# Recognizing a Helix, a Strand and Their Loops with a Nanobody

A surface that mixes hydrocarbon, charge and exposed backbone sets a binder a difficult problem. Nonpolar patches reward close cover, yet a polar group stripped of water needs a new partner. The site studied here offers such a mixture, spread over a helix, a short strand and adjoining loops. It belongs to 5-methylcytosine-specific restriction enzyme A from Bacillota, and the sequence may represent a single domain. Every structure and outcome below is computed, with nothing measured in a laboratory.

Target sequence: MPNKDDFLKEIQKLLNGAKSKGASYIDINSGEVHRSLGGYPGKKHAMPSCCDAMYELMKDNDEIISAPQSGKGASLTIRYYI

Starting nanobody: EVQLVESGGGLVQPGGSLRLSCAASGYTSSIIFMGWYRQAPGKGREFVAAIVGPSYITYADSVKGRFTISRDNSKNTVYLQMNSLRAEDTAVYYCAAFTRANLSTFYWGQGTQVTVSS

Structure prediction before any mutation:
């Protein structure tokens, strides 16, 4: 099961990849991130940790594109500006 | 540490309106989620509305179109404008928040009673 540090590393990797391609932003979805590292979907998952990593890396000018009612769930999508 | 204080609850007739306020104090610049939950007698606490990040707003289906969440210029206070109130809206309304600085802690206010009765 991935932990928060694993999610932080994956998100940072995605951000660095977008920067190297010259993108002005990247939209990252929590469900896709967790799925890519494994353990989701499933009975036990670490979606709150994935969302916590996404919020931790969010800067003041970044945007919430969608969010679940709890604020932490598979529909969380953040637009990170590069 | 964030402290949340609700106000604005009261007794109102069906079809009436109330405006709830939630004032946040302490380390408020890191608030990333701020919103409202409610708990009716004998029921669990349920989501009502929230602001996530700078401007993303979400509502429970049961209140959509009747309730409006908003935030003041300082972003330290959120409001819940409740219109077209119904008996089933009767509950204790709680303000809730989490911060970027402490993502593992969901902060709660003490609640404010809303009663919709003729």
């Amino acid at each position: 099961m991935p932990n928060k540090d694993d999610f932080l590393k994956e998100i940072q990797k995605l951000l660095n990849g977008a920067k190297s391609k010259g993108a002005s932003y990247i939209d990252i979805n929590s469900g896709e991130v967790h799925r890519s590292l494994g353990g989701y979907p499933g009975k036990k998952h670490a979606m709150p940790s994935c969302c916590d990593a996404m919020y931790e890396l969010m800067k003041d000018n970044d945007e919430i594109i969608s969010a679940p009612q709890s604020g932490k769930g598979a529909s969380l999508t953040i637009r990170y500006y590069i | 540490e964030v402290q949340l204080v609700e106000s604005g609850g009261g007794l109102v007739q069906p079809g009436g309106s109330l405006r709830l306020s939630c004032a946040a104090s302490g380390y408020t610049s890191s608030i990333i989620f701020m919103g409202w939950y409610r708990q009716a007698p004998g029921k669990g606490r349920e989501f009502v509305a929230a602001i996530v990040g700078p401007s993303y707003i979400t509502y429970a289906d049961s209140v959509k179109g009747r309730f409006t969440i908003s935030r003041d210029n300082s972003k330290n206070t959120v409001y819940l404008q409740m219109n077209s109130l119904r008996a089933e809206d009767t509950a204790v309304y709680y303000c809730a928040a989490f911060t970027r600085a402490n993502l593992s802690t969901f902060y709660w206010g003490q609640g404010t009673q809303v009663t919709v009765s003729s």

Numbering is sequential along each chain and follows no antibody scheme. All mutations are in the binder. Each mutant is made from, and compared with, the incumbent: the best design so far, initially the starting nanobody.

## 1. G53T and Y56T

With both mutations in CDR2, the mutant is expected to be a much weaker binder. In the incumbent, G53 only grazes target I64, while Y56 lies along the target's I64, I65, S66 and A67. Threonine is too short to replace that ring, and at 53 it restricts a flexible glycine position. The mutant has no reliable modelled placement, and either change could be responsible.

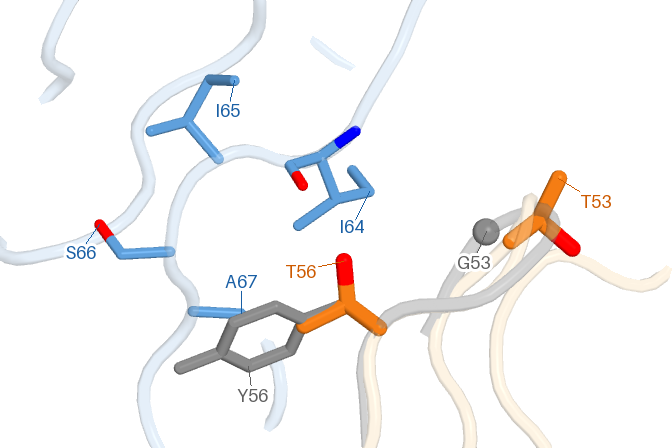
G53T and Y56T laid onto the incumbent's pose near target I64 to A67, with old side chains gray, new ones orange and target residues blue. Throughout, dashed lines are the polar contacts of just the one model drawn; a bond that most other predictions lack is treated as absent in the text.

## 2. F98Y

This CDR3 mutation sharply decreases predicted affinity. The binder's F98 rests against target Y55, G71 and K72. Tyrosine adds only a hydroxyl, yet no dependable complex emerges. The ring may occupy a space with neither room nor a partner for a polar tip.

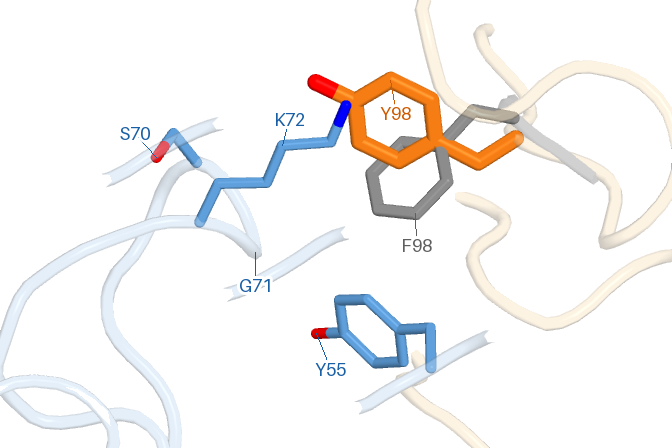
F98Y beside target Y55, S70, G71 and K72.

## 3. L103H

Histidine at this CDR3 position is predicted to bind far worse. L103 leans on the target helix at D52, Y55 and E56, and makes a backbone hydrogen bond with target K72. Histidine might seem suited to the nearby acids, but its binding mode is unresolved. A flat, polar ring is probably a poor substitute for leucine's branched hydrocarbon.

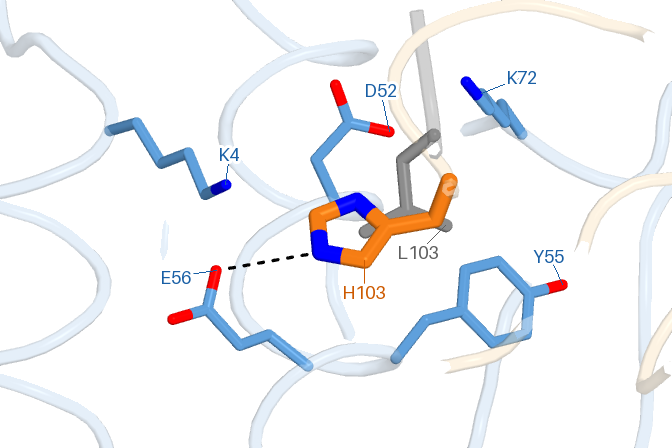
L103H near target D52, Y55, E56 and K72.

## 4. F33H and F98D

Changing CDR1 and CDR3 together gives what is expected to be a far weaker binder, with no trustworthy pose. F33 covers target S70 and G71, and F98 meets the same loop and target Y55. Both nonpolar rings give way to polar groups that are costlier to remove from water, though their separate effects are unknown.

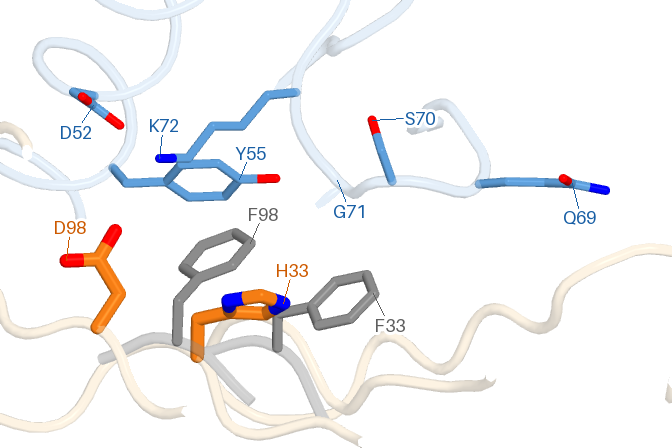
F33H and F98D near target Y55 and Q69 to K72.

## 5. L103N

Predicted affinity falls steeply with asparagine in this CDR3 position, and the complex cannot be placed with confidence. Asparagine branches at the same carbon as leucine but presents an amide to target D52, Y55 and E56. A roughly similar outline appears insufficient without the nonpolar surface.

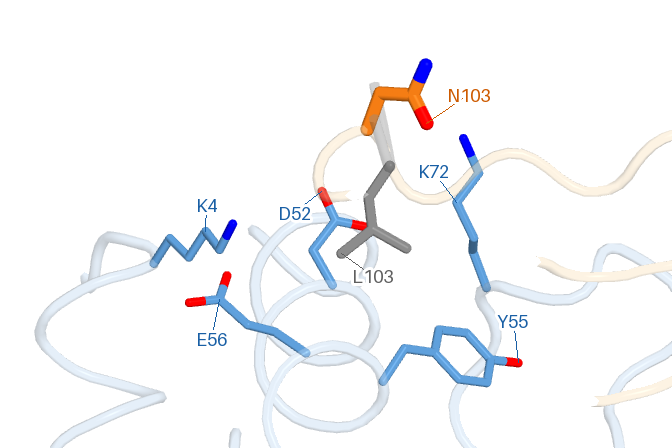
L103N near target D52, Y55, E56 and K72.

## 6. F98D and L103Y

This CDR3 double mutant is predicted to bind much worse. Both original side chains touch target Y55. Aspartate removes the ring from one position, while tyrosine puts a longer, rigid group in the other. Any attraction between the new aspartate and target K72 evidently fails to compensate, but the uncertain pose leaves the cause open.

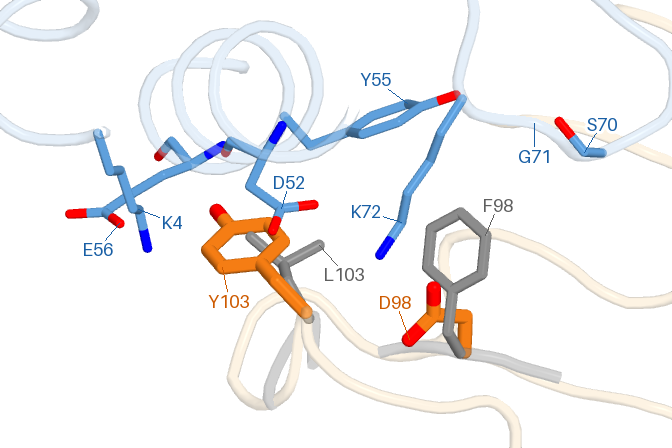
F98D and L103Y laid onto the incumbent's pose near target D52, Y55, E56 and K72.

## 7. R100K

Exchanging one basic residue for another in CDR3 increases predicted affinity. R100 forms a salt bridge with target D60. Lysine gives this up, instead lying against target E56 and hydrogen bonding to the backbone of E56 and M58. Its compact ammonium group plausibly suits the carbonyl oxygens where the helix ends better than a broad guanidinium does. The R100K mutant becomes the incumbent.

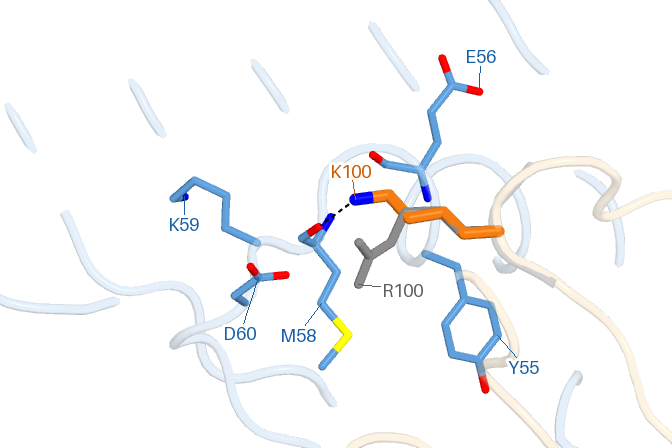
R100K beside target E56, M58 and D60.

## 8. F33L and Y56S

These CDR1 and CDR2 mutations are expected to make a much weaker binder. Leucine stays nonpolar but lacks the flat face that F33 presents to target S70 and G71. Serine cannot span target I64 to A67 as Y56 does. No credible pose is found, and the loss of either ring could explain it.

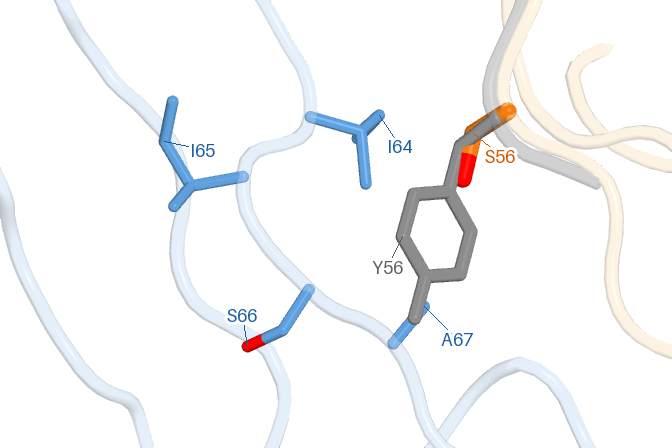
Y56S laid onto the incumbent's pose beside target I64, I65, S66 and A67.

## 9. Y59H and L103F

Predicted affinity drops greatly for this CDR2 and CDR3 pair, leaving the binding geometry uncertain. The binder's Y59 has a backbone hydrogen bond with target Q69, which says little about the side chain needed. Phenylalanine keeps position 103 nonpolar but may be too bulky against the target helix. The two effects cannot be separated.

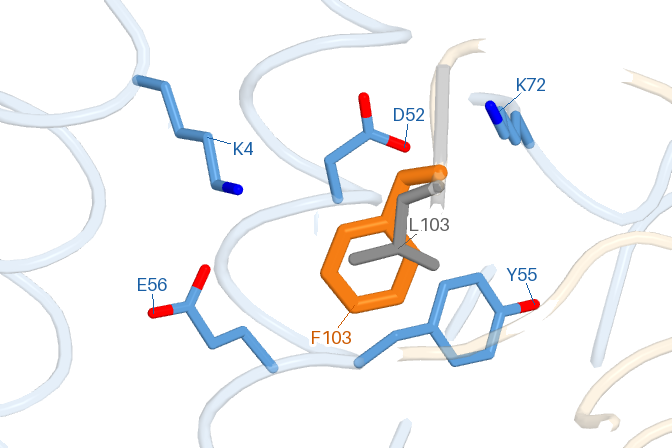
L103F near target D52, Y55, E56 and K72.

## 10. T58F

A phenylalanine at this CDR2 position is predicted to bind far worse. The binder's T58 merely brushes target Q69, whereas the new ring lies against both P68 and Q69. The contacts do not explain the loss, and they show that touching more of the target need not help.

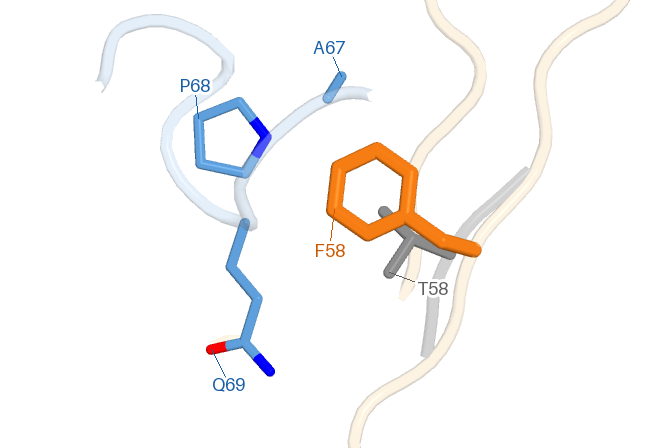
T58F beside target A67, P68 and Q69.

## 11. G53W and P54R

With these neighbouring CDR2 mutations, the nanobody is expected to be a stronger binder. G53 hardly reaches target I64, and P54 only skims M58, D62 and I64. Tryptophan now covers the target's nonpolar M58 and I64 and hydrogen bonds to the backbone of D62. Arginine lies against target D60, forming a salt bridge and a hydrogen bond to its backbone. The binder's Y56 also gains a hydrogen bond to the backbone of target A67.

Both new side chains match their surroundings, so neither can take sole credit. The pair joins R100K in the incumbent.

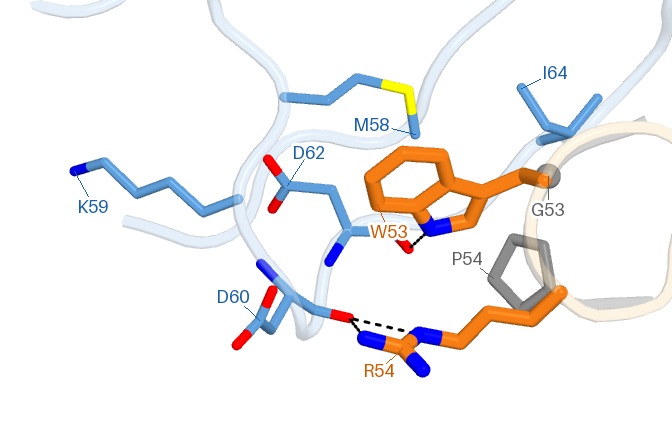
G53W and P54R beside target M58, D60, D62 and I64.

## 12. F98K

Lysine in this CDR3 position greatly decreases predicted affinity. It replaces the ring that meets target Y55, G71 and K72 with a positive charge close to that of K72. The binder's L103 also loses contact with target E56. Repulsion probably compounds the loss of the aromatic fit.

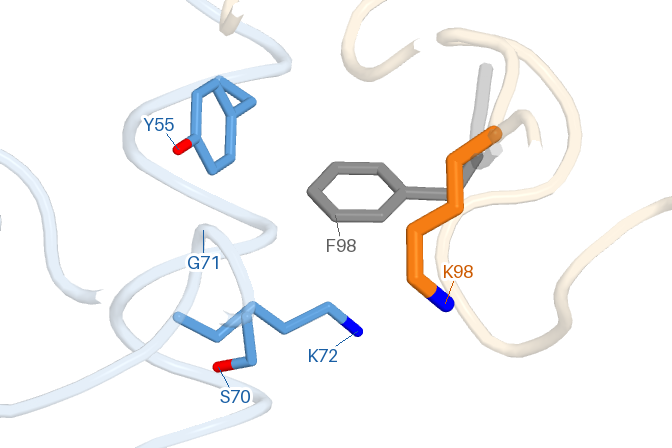
F98K beside target Y55, G71 and K72.

## 13. Y56F

Predicted affinity is essentially unchanged by this CDR2 mutation. Phenylalanine still lies along target I64 to A67, although the hydrogen bond to the A67 backbone disappears. The ring therefore seems to matter more than the hydroxyl, consistent with the mutants carrying threonine or serine here. The incumbent keeps Y56.

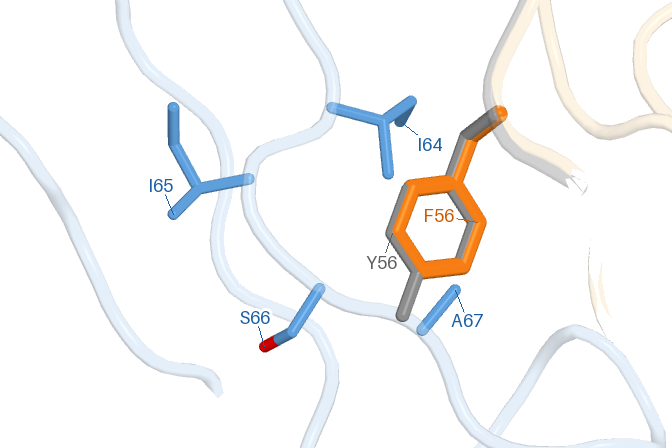
Y56F beside target I64, I65, S66 and A67.

## 14. W53Y and L103W

This CDR2 and CDR3 combination is predicted to bind much worse and has no well-defined pose. Tyrosine may not reproduce the cover that W53 gives target M58 and I64, or its hydrogen bond to the D62 backbone. Tryptophan may crowd the helix where L103 sits. Neither effect is isolated, although every mutant lacking L103 has fared poorly.

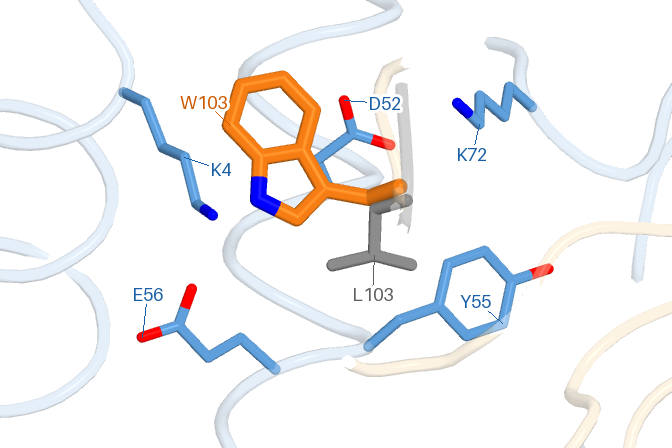
L103W near target D52, Y55, E56 and K72.

## 15. F33Y

Adding a hydroxyl to this CDR1 ring increases predicted affinity. Tyrosine preserves the contact with target S70 and G71, extends it to Q69, and hydrogen bonds to the Q69 backbone. The binder's V52 also regains a contact with target Y55 seen in the starting design. The contrast with F98Y suggests that a hydroxyl pays when a partner is within reach and the ring can stay in place. F33Y is carried into the incumbent.

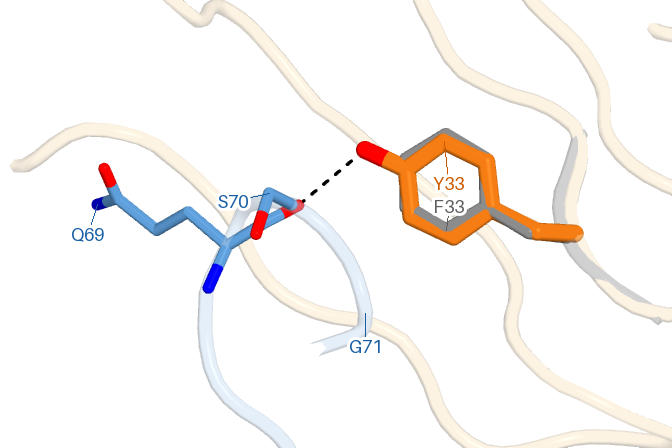
F33Y beside target Q69, S70 and G71.

## 16. F98W and K100N

The mutant bearing both CDR3 changes is expected to be a far weaker binder. Tryptophan keeps the contacts with target Y55, G71 and K72 and adds a hydrogen bond to the S70 backbone. The shorter, neutral asparagine makes no persistent contact, abandoning lysine's hold on target E56 and M58. The binder's L103 also loses touch with target Y55. Either the missing lysine or displacement by the larger ring could account for the result.

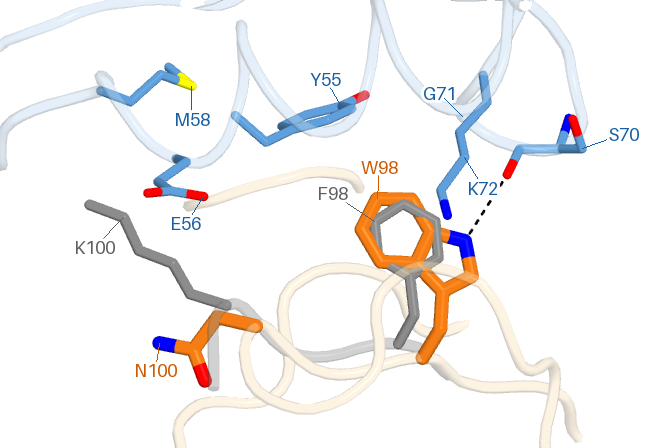
F98W and K100N near target Y55, E56, M58 and S70 to K72.

## 17. T58V and S104L

These CDR2 and CDR3 mutations leave predicted affinity about where it was. Valine, close to threonine in size, makes fuller contact with target Q69. Leucine at 104, like the serine before it, scarcely reaches target D52. Both positions appear peripheral, and neither mutation is kept.

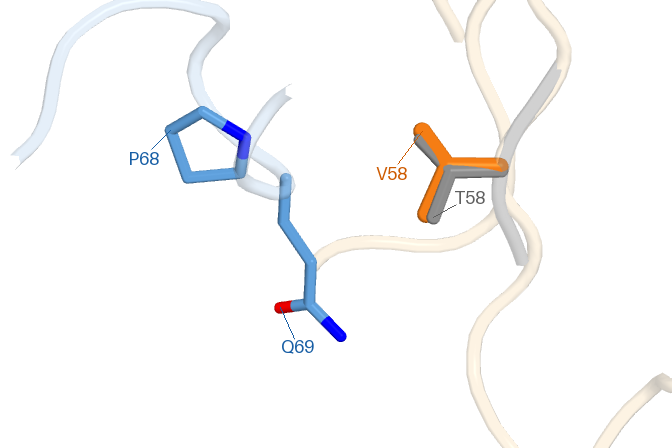
T58V beside target P68 and Q69.

## What the target wants from a binder

The best design is mutant 15, which carries F33Y, G53W, P54R and R100K. It has a confidently modelled interface and is predicted to bind far better than the starting nanobody.

Final sequence: EVQLVESGGGLVQPGGSLRLSCAASGYTSSIIYMGWYRQAPGKGREFVAAIVWRSYITYADSVKGRFTISRDNSKNTVYLQMNSLRAEDTAVYYCAAFTKANLSTFYWGQGTQVTVSS

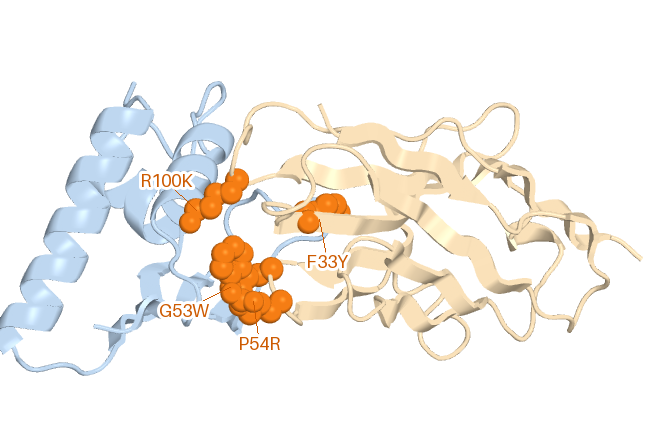
The final complex, with the target pale blue, the binder pale orange and the side chains that differ from the start as orange spheres.

The predictions favor a closely fitted nonpolar core around target Y55, with phenylalanine at binder position 98 and leucine at 103. The binder's I32 and V52 also touch Y55, and framework F47 meets target Q69, but these positions are untested. Along target I64 to A67, binder position 56 appears to need an aromatic ring, either tyrosine or phenylalanine.

Around that core, the predictions favor side chains that reach the target's backbone. Y33 bonds to target Q69, and K100 to target M58. W53 and R54, supported only as a pair, cover target M58 and I64, bond to the D62 backbone and answer the charge of D60.

The changes they disfavor are polar or bulkier replacements at binder position 103, a hydroxyl or charge at 98, small residues at 56 and a large ring at 58, though several of these are seen only alongside a second mutation.